# Shaping a helical minibinder against a Hint domain-containing protein

The target, from a Hedgehog/Intein (Hint) domain-containing protein of Gammaproteobacteria: MNNTQVLRKGTILIPTGPCDHLHVICNNPVFYPYLVKECVLAVNISTVNALIDYDNTCILKIGEHPFIKHDSYILYRKADIFGVNSISRNIDDGSFSTHQPFDDNTFEKILAGFAISKEVRPKIKSFYNKFCI

The starting design, an 80-residue minibinder: MKGMSEAARKRKLEKFKQGLALQKEISKKKKAGGPELEALIAKYKAIWREVLKEYAPDMSAEDIEQDLDNFIEDLPNSED

Structure prediction before any mutation:
């Protein structure tokens, strides 16, 4: 089991359809009573598209992460709580890949957005307040 | 973990099993609503209040209730 890759500021690539999507892990694993397992909060980064109404709370630019090749936003609406063992099994079997962690400055911008964005679900806001700050 | 008897550990595991089962039942009945759903929610809250007091002893009773409400609201509607 390779849980050391599922850590605060860590990133994973999750395939969805024809491409991978970068996700950032927002906390070191904690026991989450409702799921009776070790969990992390994760949120994906999507490329800005002028044709959609995207959440502009936190915009990332080229240079803030090697995977980011265009202006990108944080999809706070889709942030969710994941079991660490499930993520680790997907990394171990090759379904998910790990990528470079975010640096502190960029990560703190992303994390602060959970307090600002109106799209964060109440359950996620509770987890963020309790375990991520 | 320290100081917990085998009987106390077994009761805690049973609470977890009951709580997870009630989550599934709440999901199944959430769309229909009504007194059966309300009874399931009450049982669920009673179990997780005790659990949250152990795992987050610094939470106020008000914060615990809000946390429970937030989690229940986010449960998916299951038709299965």

The site has two parts. Target residues F31, Y32, P33, Y34, L35 and V36 form a largely hydrophobic loop with its flanking strands. Beside it lies a more charged, mostly helical patch comprising R121, P122, K123, S126, K130 and F131. Binder helices 1 and 2 face the loop, while helix 3 spans loop and patch.

Every complex described here is modelled, and every binding outcome is predicted from those models rather than measured. Each variant is made from, and compared with, the best design so far, called the parent.

## The target loop and neighbouring helix

Once F16S is in the sequence, predicted affinity is far lower. In the parent, F16 on helix 1 rests against target F31 and V36. Serine offers little of that hydrophobic surface, which may be why the model cannot place this variant reliably.

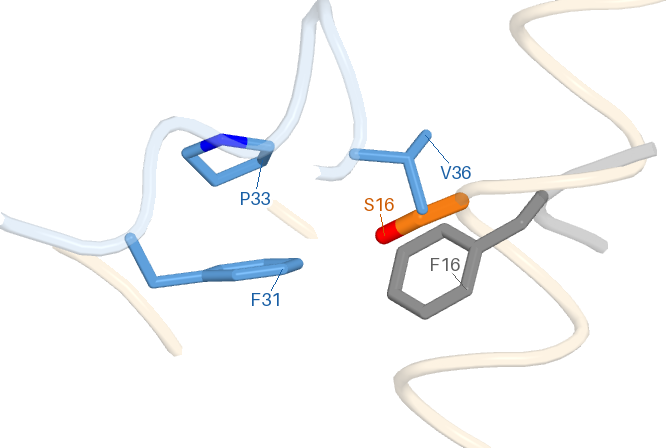
F16S near target F31, P33 and V36, with the old side chain gray, the new one orange and target residues blue. Here and below, any dashes link polar atoms that lie close in one sampled model; only those that persist from model to model count as bonds in the text.

For the N70D variant, the computed strength of binding stays about the same. This helix 3 residue still touches target P122 but gives up its hydrogen bond to target S126. Binder D67 gains a bond to that serine, perhaps compensating. The parent is retained.

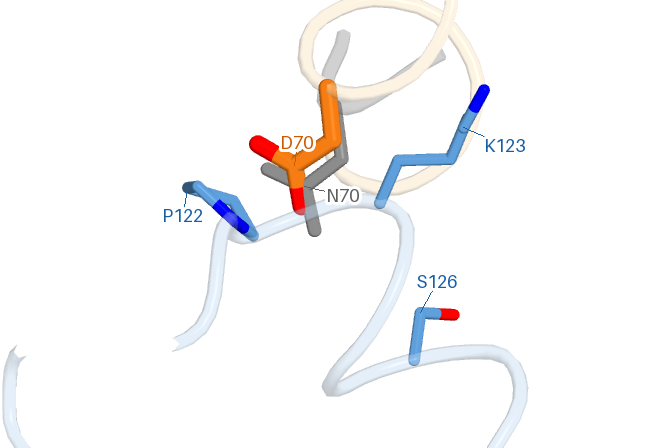
N70D beside target P122, K123 and S126.

Per the model, Y44W probably enhances recognition of the target. Tyrosine and tryptophan at this helix 2 position both lie against target Y34. The larger indole may cover that ring more fully, although the contacts alone do not explain the gain. Y44W is carried forward.

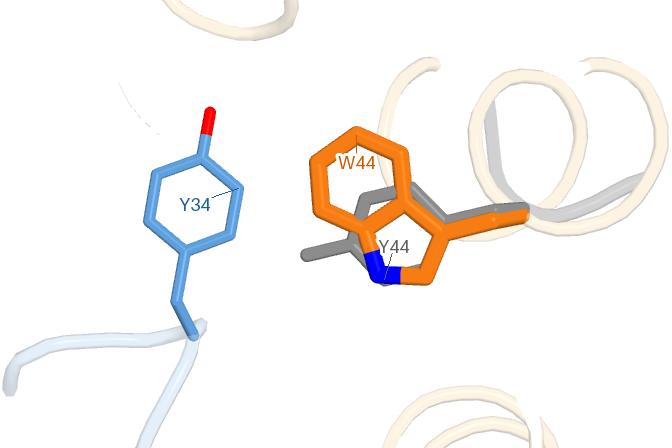
Y44W beside target Y34.

With Y55R, predicted binding gets much worse. Y55 on helix 2 meets target F31 and P33, both natural partners for an aromatic ring. Arginine puts a flexible, charged chain at this nonpolar surface, a likely reason that no dependable bound arrangement emerges.

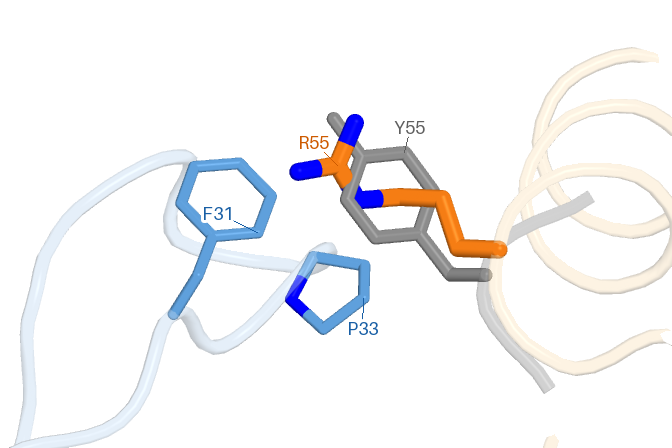
Y55R with target F31 and P33.

Once D63E/N70F is in the sequence, affinity is expected to be higher, and this variant becomes the parent. On helix 3, position 63 makes no lasting target contact before or after. F70 loses the hydrogen bond to target S126 but stays against target P122. An aromatic face on proline is a plausible source of the gain, though neither substitution is tested alone.

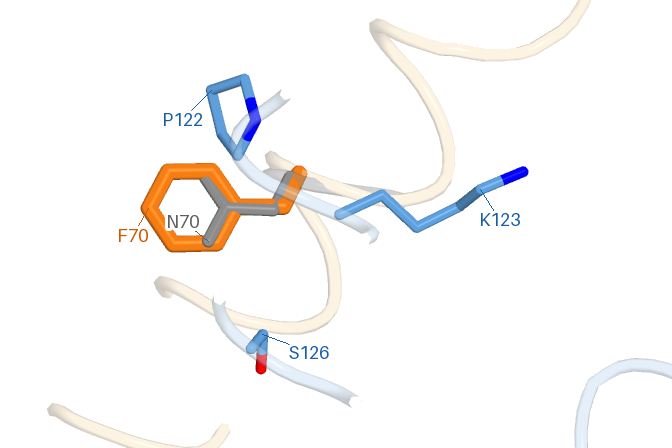
N70F with target P122, K123 and S126.

For the L52V/F70V variant, the modelled strength of binding shrinks. On helix 2, L52 only grazes target P33 and Y34, whereas V52 settles against Y34. V70 touches target K123 as well as P122, and binder W48 reaches target V36. These added contacts do not explain the decline; the smaller valines may simply bury less surface.

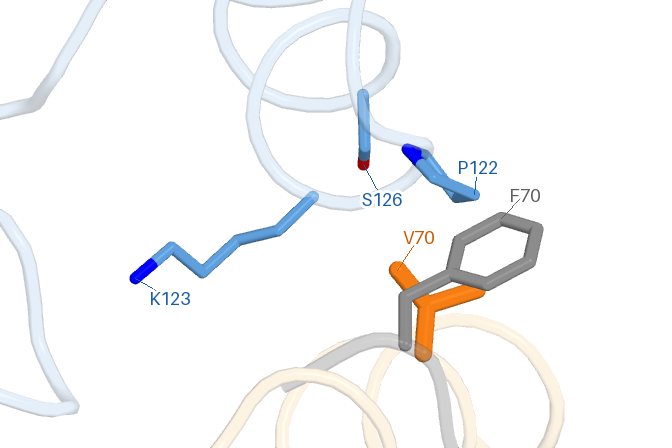
F70V near target P122, K123 and S126.

## The surroundings of target Y34

Per the model, W48M probably improves recognition of the target. Methionine keeps this helix 2 position in contact with target P33 and Y34, and binder L20 now also reaches target L35. A slimmer, more flexible side chain may let the loop seat more closely. W48M joins the parent.

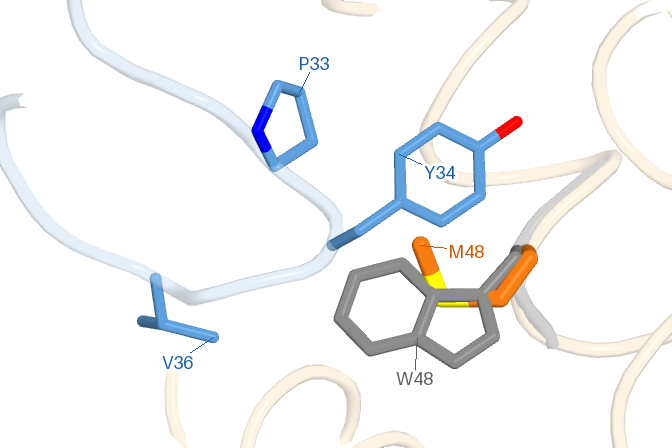
W48M beside target P33, Y34 and V36.

When it comes to D67W, predicted binding gets far worse. D67 on helix 3 lies against target Y34 and hydrogen-bonds to it and to target S126. Tryptophan cannot accept bonds from those hydroxyls as a carboxylate does, and it needs much more room. Either could explain why the variant has no trustworthy placement.

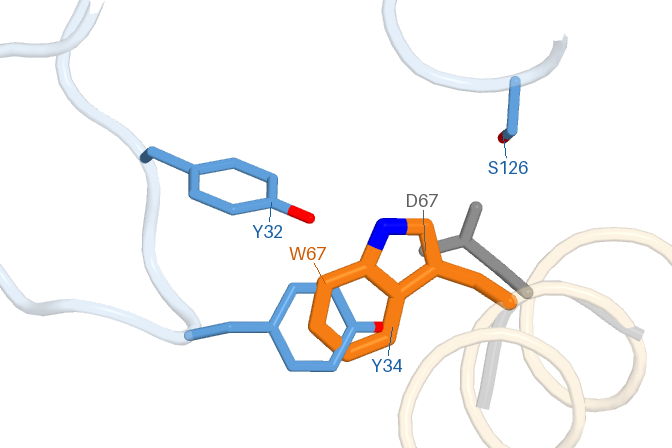
D67W laid onto the parent's pose, with target Y32, Y34 and S126.

Once L20F is in the sequence, computed affinity is much lower. L20 on helix 1 fits against target L35 and V36, while F20 merely brushes target Y34 and L35. Both residues are hydrophobic, so the difficulty is probably shape: a rigid ring may not fit where branched leucine does.

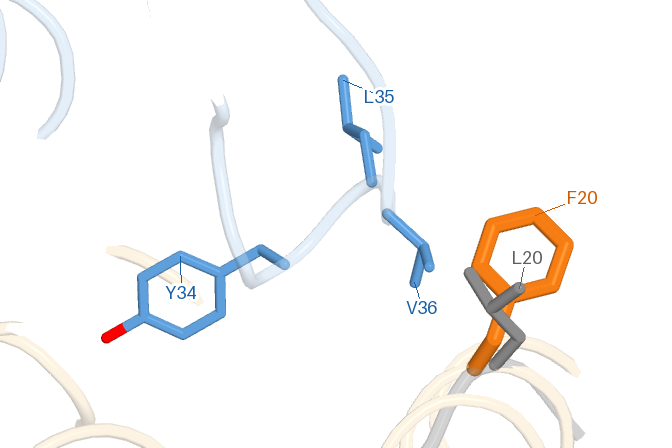
L20F near target Y34, L35 and V36.

For the M48F/F71A variant, the predicted strength of binding shrinks sharply. F48 retains contact with target P33 and Y34. On helix 3, F71 spans target Y32, Y34 and K123, but alanine reaches only Y34. Binder V51 gains target P33, while binder L20 loses target L35. Removing the F71 ring is a likely cost, though M48F may contribute.

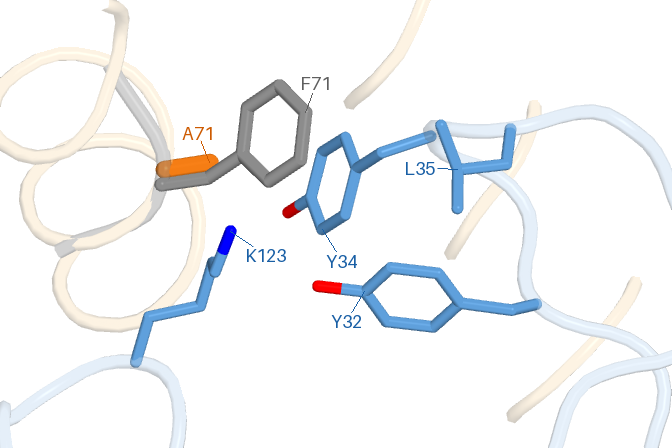
F71A with target Y32, Y34, L35 and K123.

Per the model, F70D/F71L probably impairs recognition severely. F70 touches target P122 and K123 in this parent, and D70 keeps only P122. L71 holds target Y34 and K123 but loses Y32. Target Y34 also exchanges its contact with binder W44 for one with L52. Losing adjacent aromatic rings may loosen helix 3 against the target, but their effects cannot be separated.

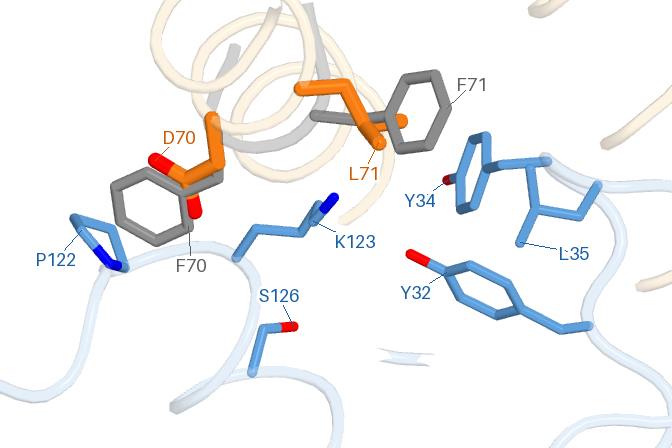
F70D/F71L with target Y32, Y34, L35, P122, K123 and S126.

With L20N, modelled binding gets much worse. Asparagine stays against target V36 and forms a hydrogen bond to the backbone of target Y34, but loses leucine's contact with target L35. The new bond apparently does not repay the cost of taking a polar amide out of water and placing it among hydrophobic residues.

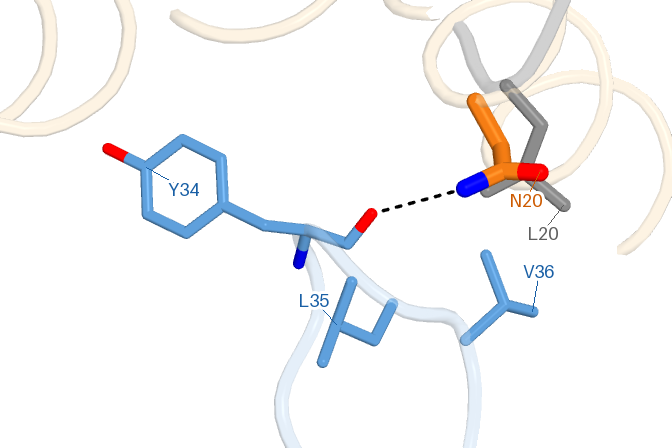
L20N beside target Y34, L35 and V36.

## The flanks at target F31 and R121

Once L20G/D74E is in the sequence, expected affinity is far lower. Glycine removes the side chain that meets target L35 and V36, and may destabilize helix 1. On helix 3, D74 forms salt bridges with target R121 and K123; glutamate keeps the charge but extends its reach. The modelled complex is too uncertain to show which change matters more.

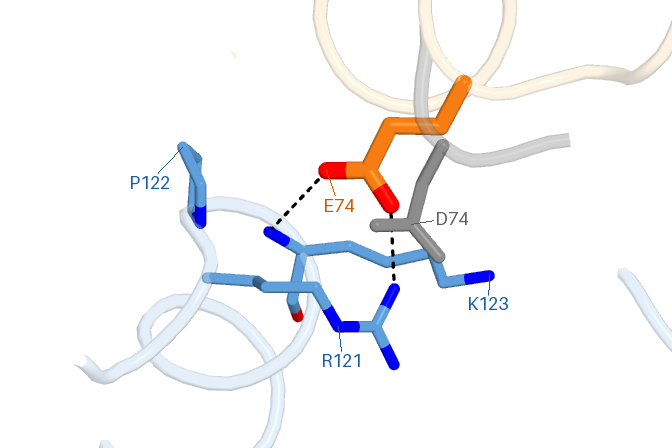
D74E near target R121, P122 and K123.

For the K12V/F16S variant, the predicted strength of binding grows, and both substitutions pass into the parent. On helix 1, K12 has no stable target contact, and V12 only skims target F31. S16 keeps target P33 and V36 but loses F31, which binder M1 and L13 now meet. Binder V51 replaces L52 against target P33, while binder L20 and F71 lose target L35 and Y32, respectively.

F16S alone is strongly disfavored in the starting design, so its effect depends on context. Here other residues seem to take over the covering of target F31. K12V may enable this, but so may the substitutions inherited along the way.

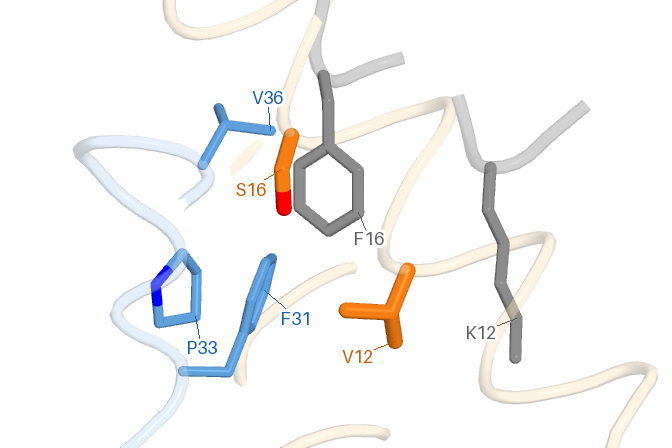
K12V/F16S with target F31, P33 and V36.

Per the model, L13E/D74W probably weakens recognition greatly. E13 still touches target F31, but brings a charge to that nonpolar ring. W74 lies against target R121 and K123 without aspartate's salt bridges. Binder F70 gains target K123, while S16 loses target V36 and D67 loses its salt bridge to target K130. Both substitutions plausibly spoil a chemical match even though they preserve contact.

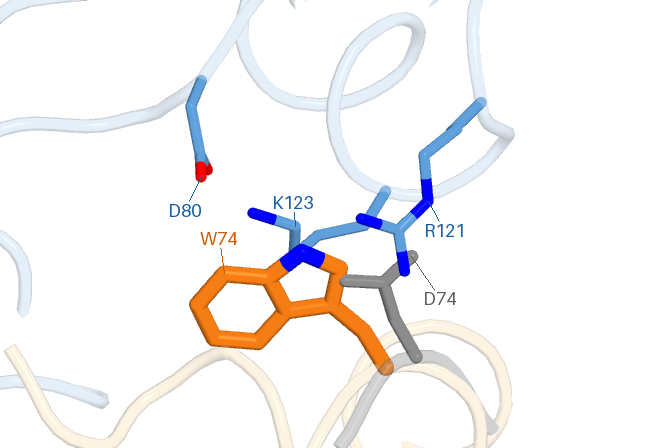
D74W with target D80, R121 and K123.

When it comes to Q23D/D74L, computed binding gets far worse. Q23 on helix 1 hydrogen-bonds to the backbone of target Y34, a residue that D23 scarcely reaches. L74 touches target K123 but cannot form salt bridges with it or R121, and binder F71 loses K123. The missing polar interactions probably account for the drop, in unknown shares.

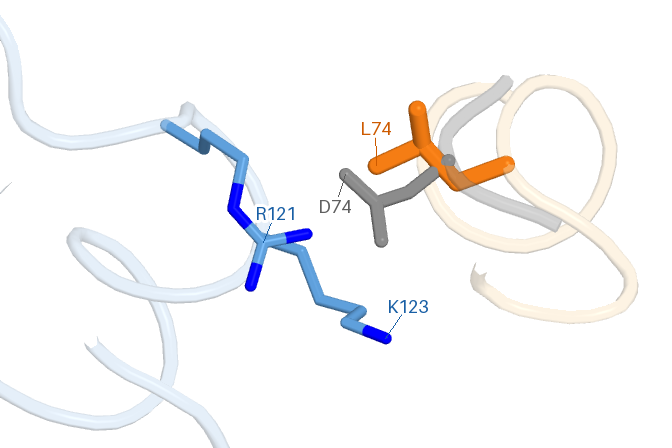
D74L beside target R121 and K123.

## Polar contacts along the target loop

Once L20I/Y55F is in the sequence, predicted affinity is essentially unchanged, and the parent stays. I20 touches target L35 in addition to V36. F55 keeps the ring contacts with target F31, P33 and F131 but lacks tyrosine's hydrogen bond to the F31 backbone. The hydroxyl appears dispensable, unless isoleucine offsets its loss.

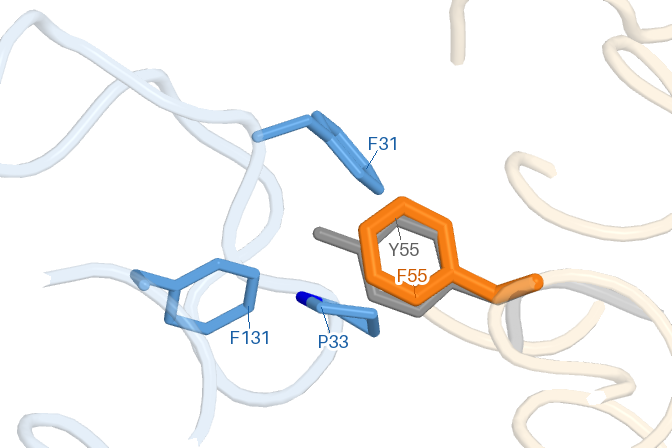
Y55F with target F31, P33 and F131.

For the D67N/L68E variant, the modelled strength of binding falls steeply. N67 keeps the hydrogen bond to target S126 but loses the salt bridge to target K130 and all contact with target Y34. Next to it on helix 3, L68 rests against Y34, whereas E68 finds no steady partner on the target. Together the substitutions appear to dismantle one side of the pocket around that tyrosine.

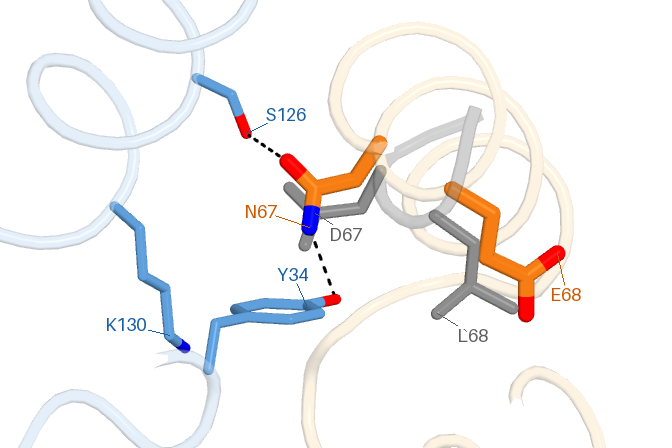
D67N/L68E with target Y34, S126 and K130.

## The whole interface

The best design carries K12V/F16S/Y44W/W48M/D63E/N70F and is predicted to bind far better than the start, with a confidently modelled interface.

Its sequence: MKGMSEAARKRVLEKSKQGLALQKEISKKKKAGGPELEALIAKWKAIMREVLKEYAPDMSAEEIEQDLDFFIEDLPNSED

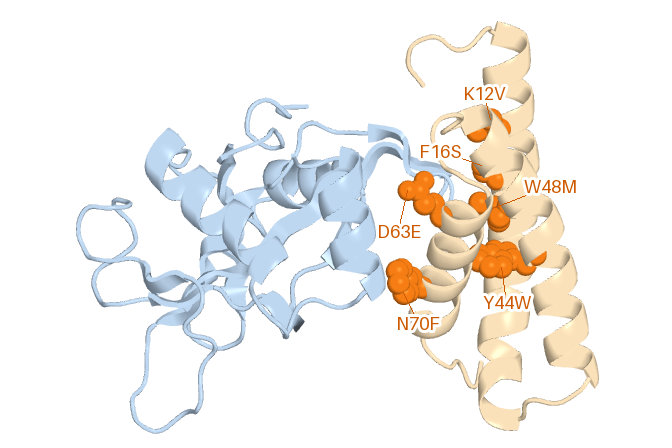
The final complex, with the target pale blue, the binder pale orange and side chains that differ from the start as orange spheres.

The predictions favor a binder that surrounds target Y34 with fitted hydrophobic side chains: tryptophan at 44, methionine at 48, leucine at 68 and phenylalanine at 71. Binder Q23 and D67 add hydrogen bonds to that same residue. Along the rest of the loop, they favor leucine or possibly isoleucine at 20 against target V36, and an aromatic ring at 55 against target F31 and P33. Target F31 also seems to need nonpolar cover, supplied either by binder F16 or by M1 and L13.

At the helical patch, the favored arrangement is aspartate at 67 facing target S126 and K130, aspartate at 74 facing target R121 and K123, and phenylalanine at 70 over target P122. The preferences at 23, 68, 71 and 74, and for phenylalanine at 70, rest on paired substitutions and are less certain.

The predictions argue against an aromatic or polar residue at 20, bulk at 67, a smaller residue at 71, new charges at the hydrophobic contacts of 13, 55 and 68, and loss of the acids at 67 and 74. Throughout, a side chain's shape and chemistry appear to matter more than whether it simply touches the target.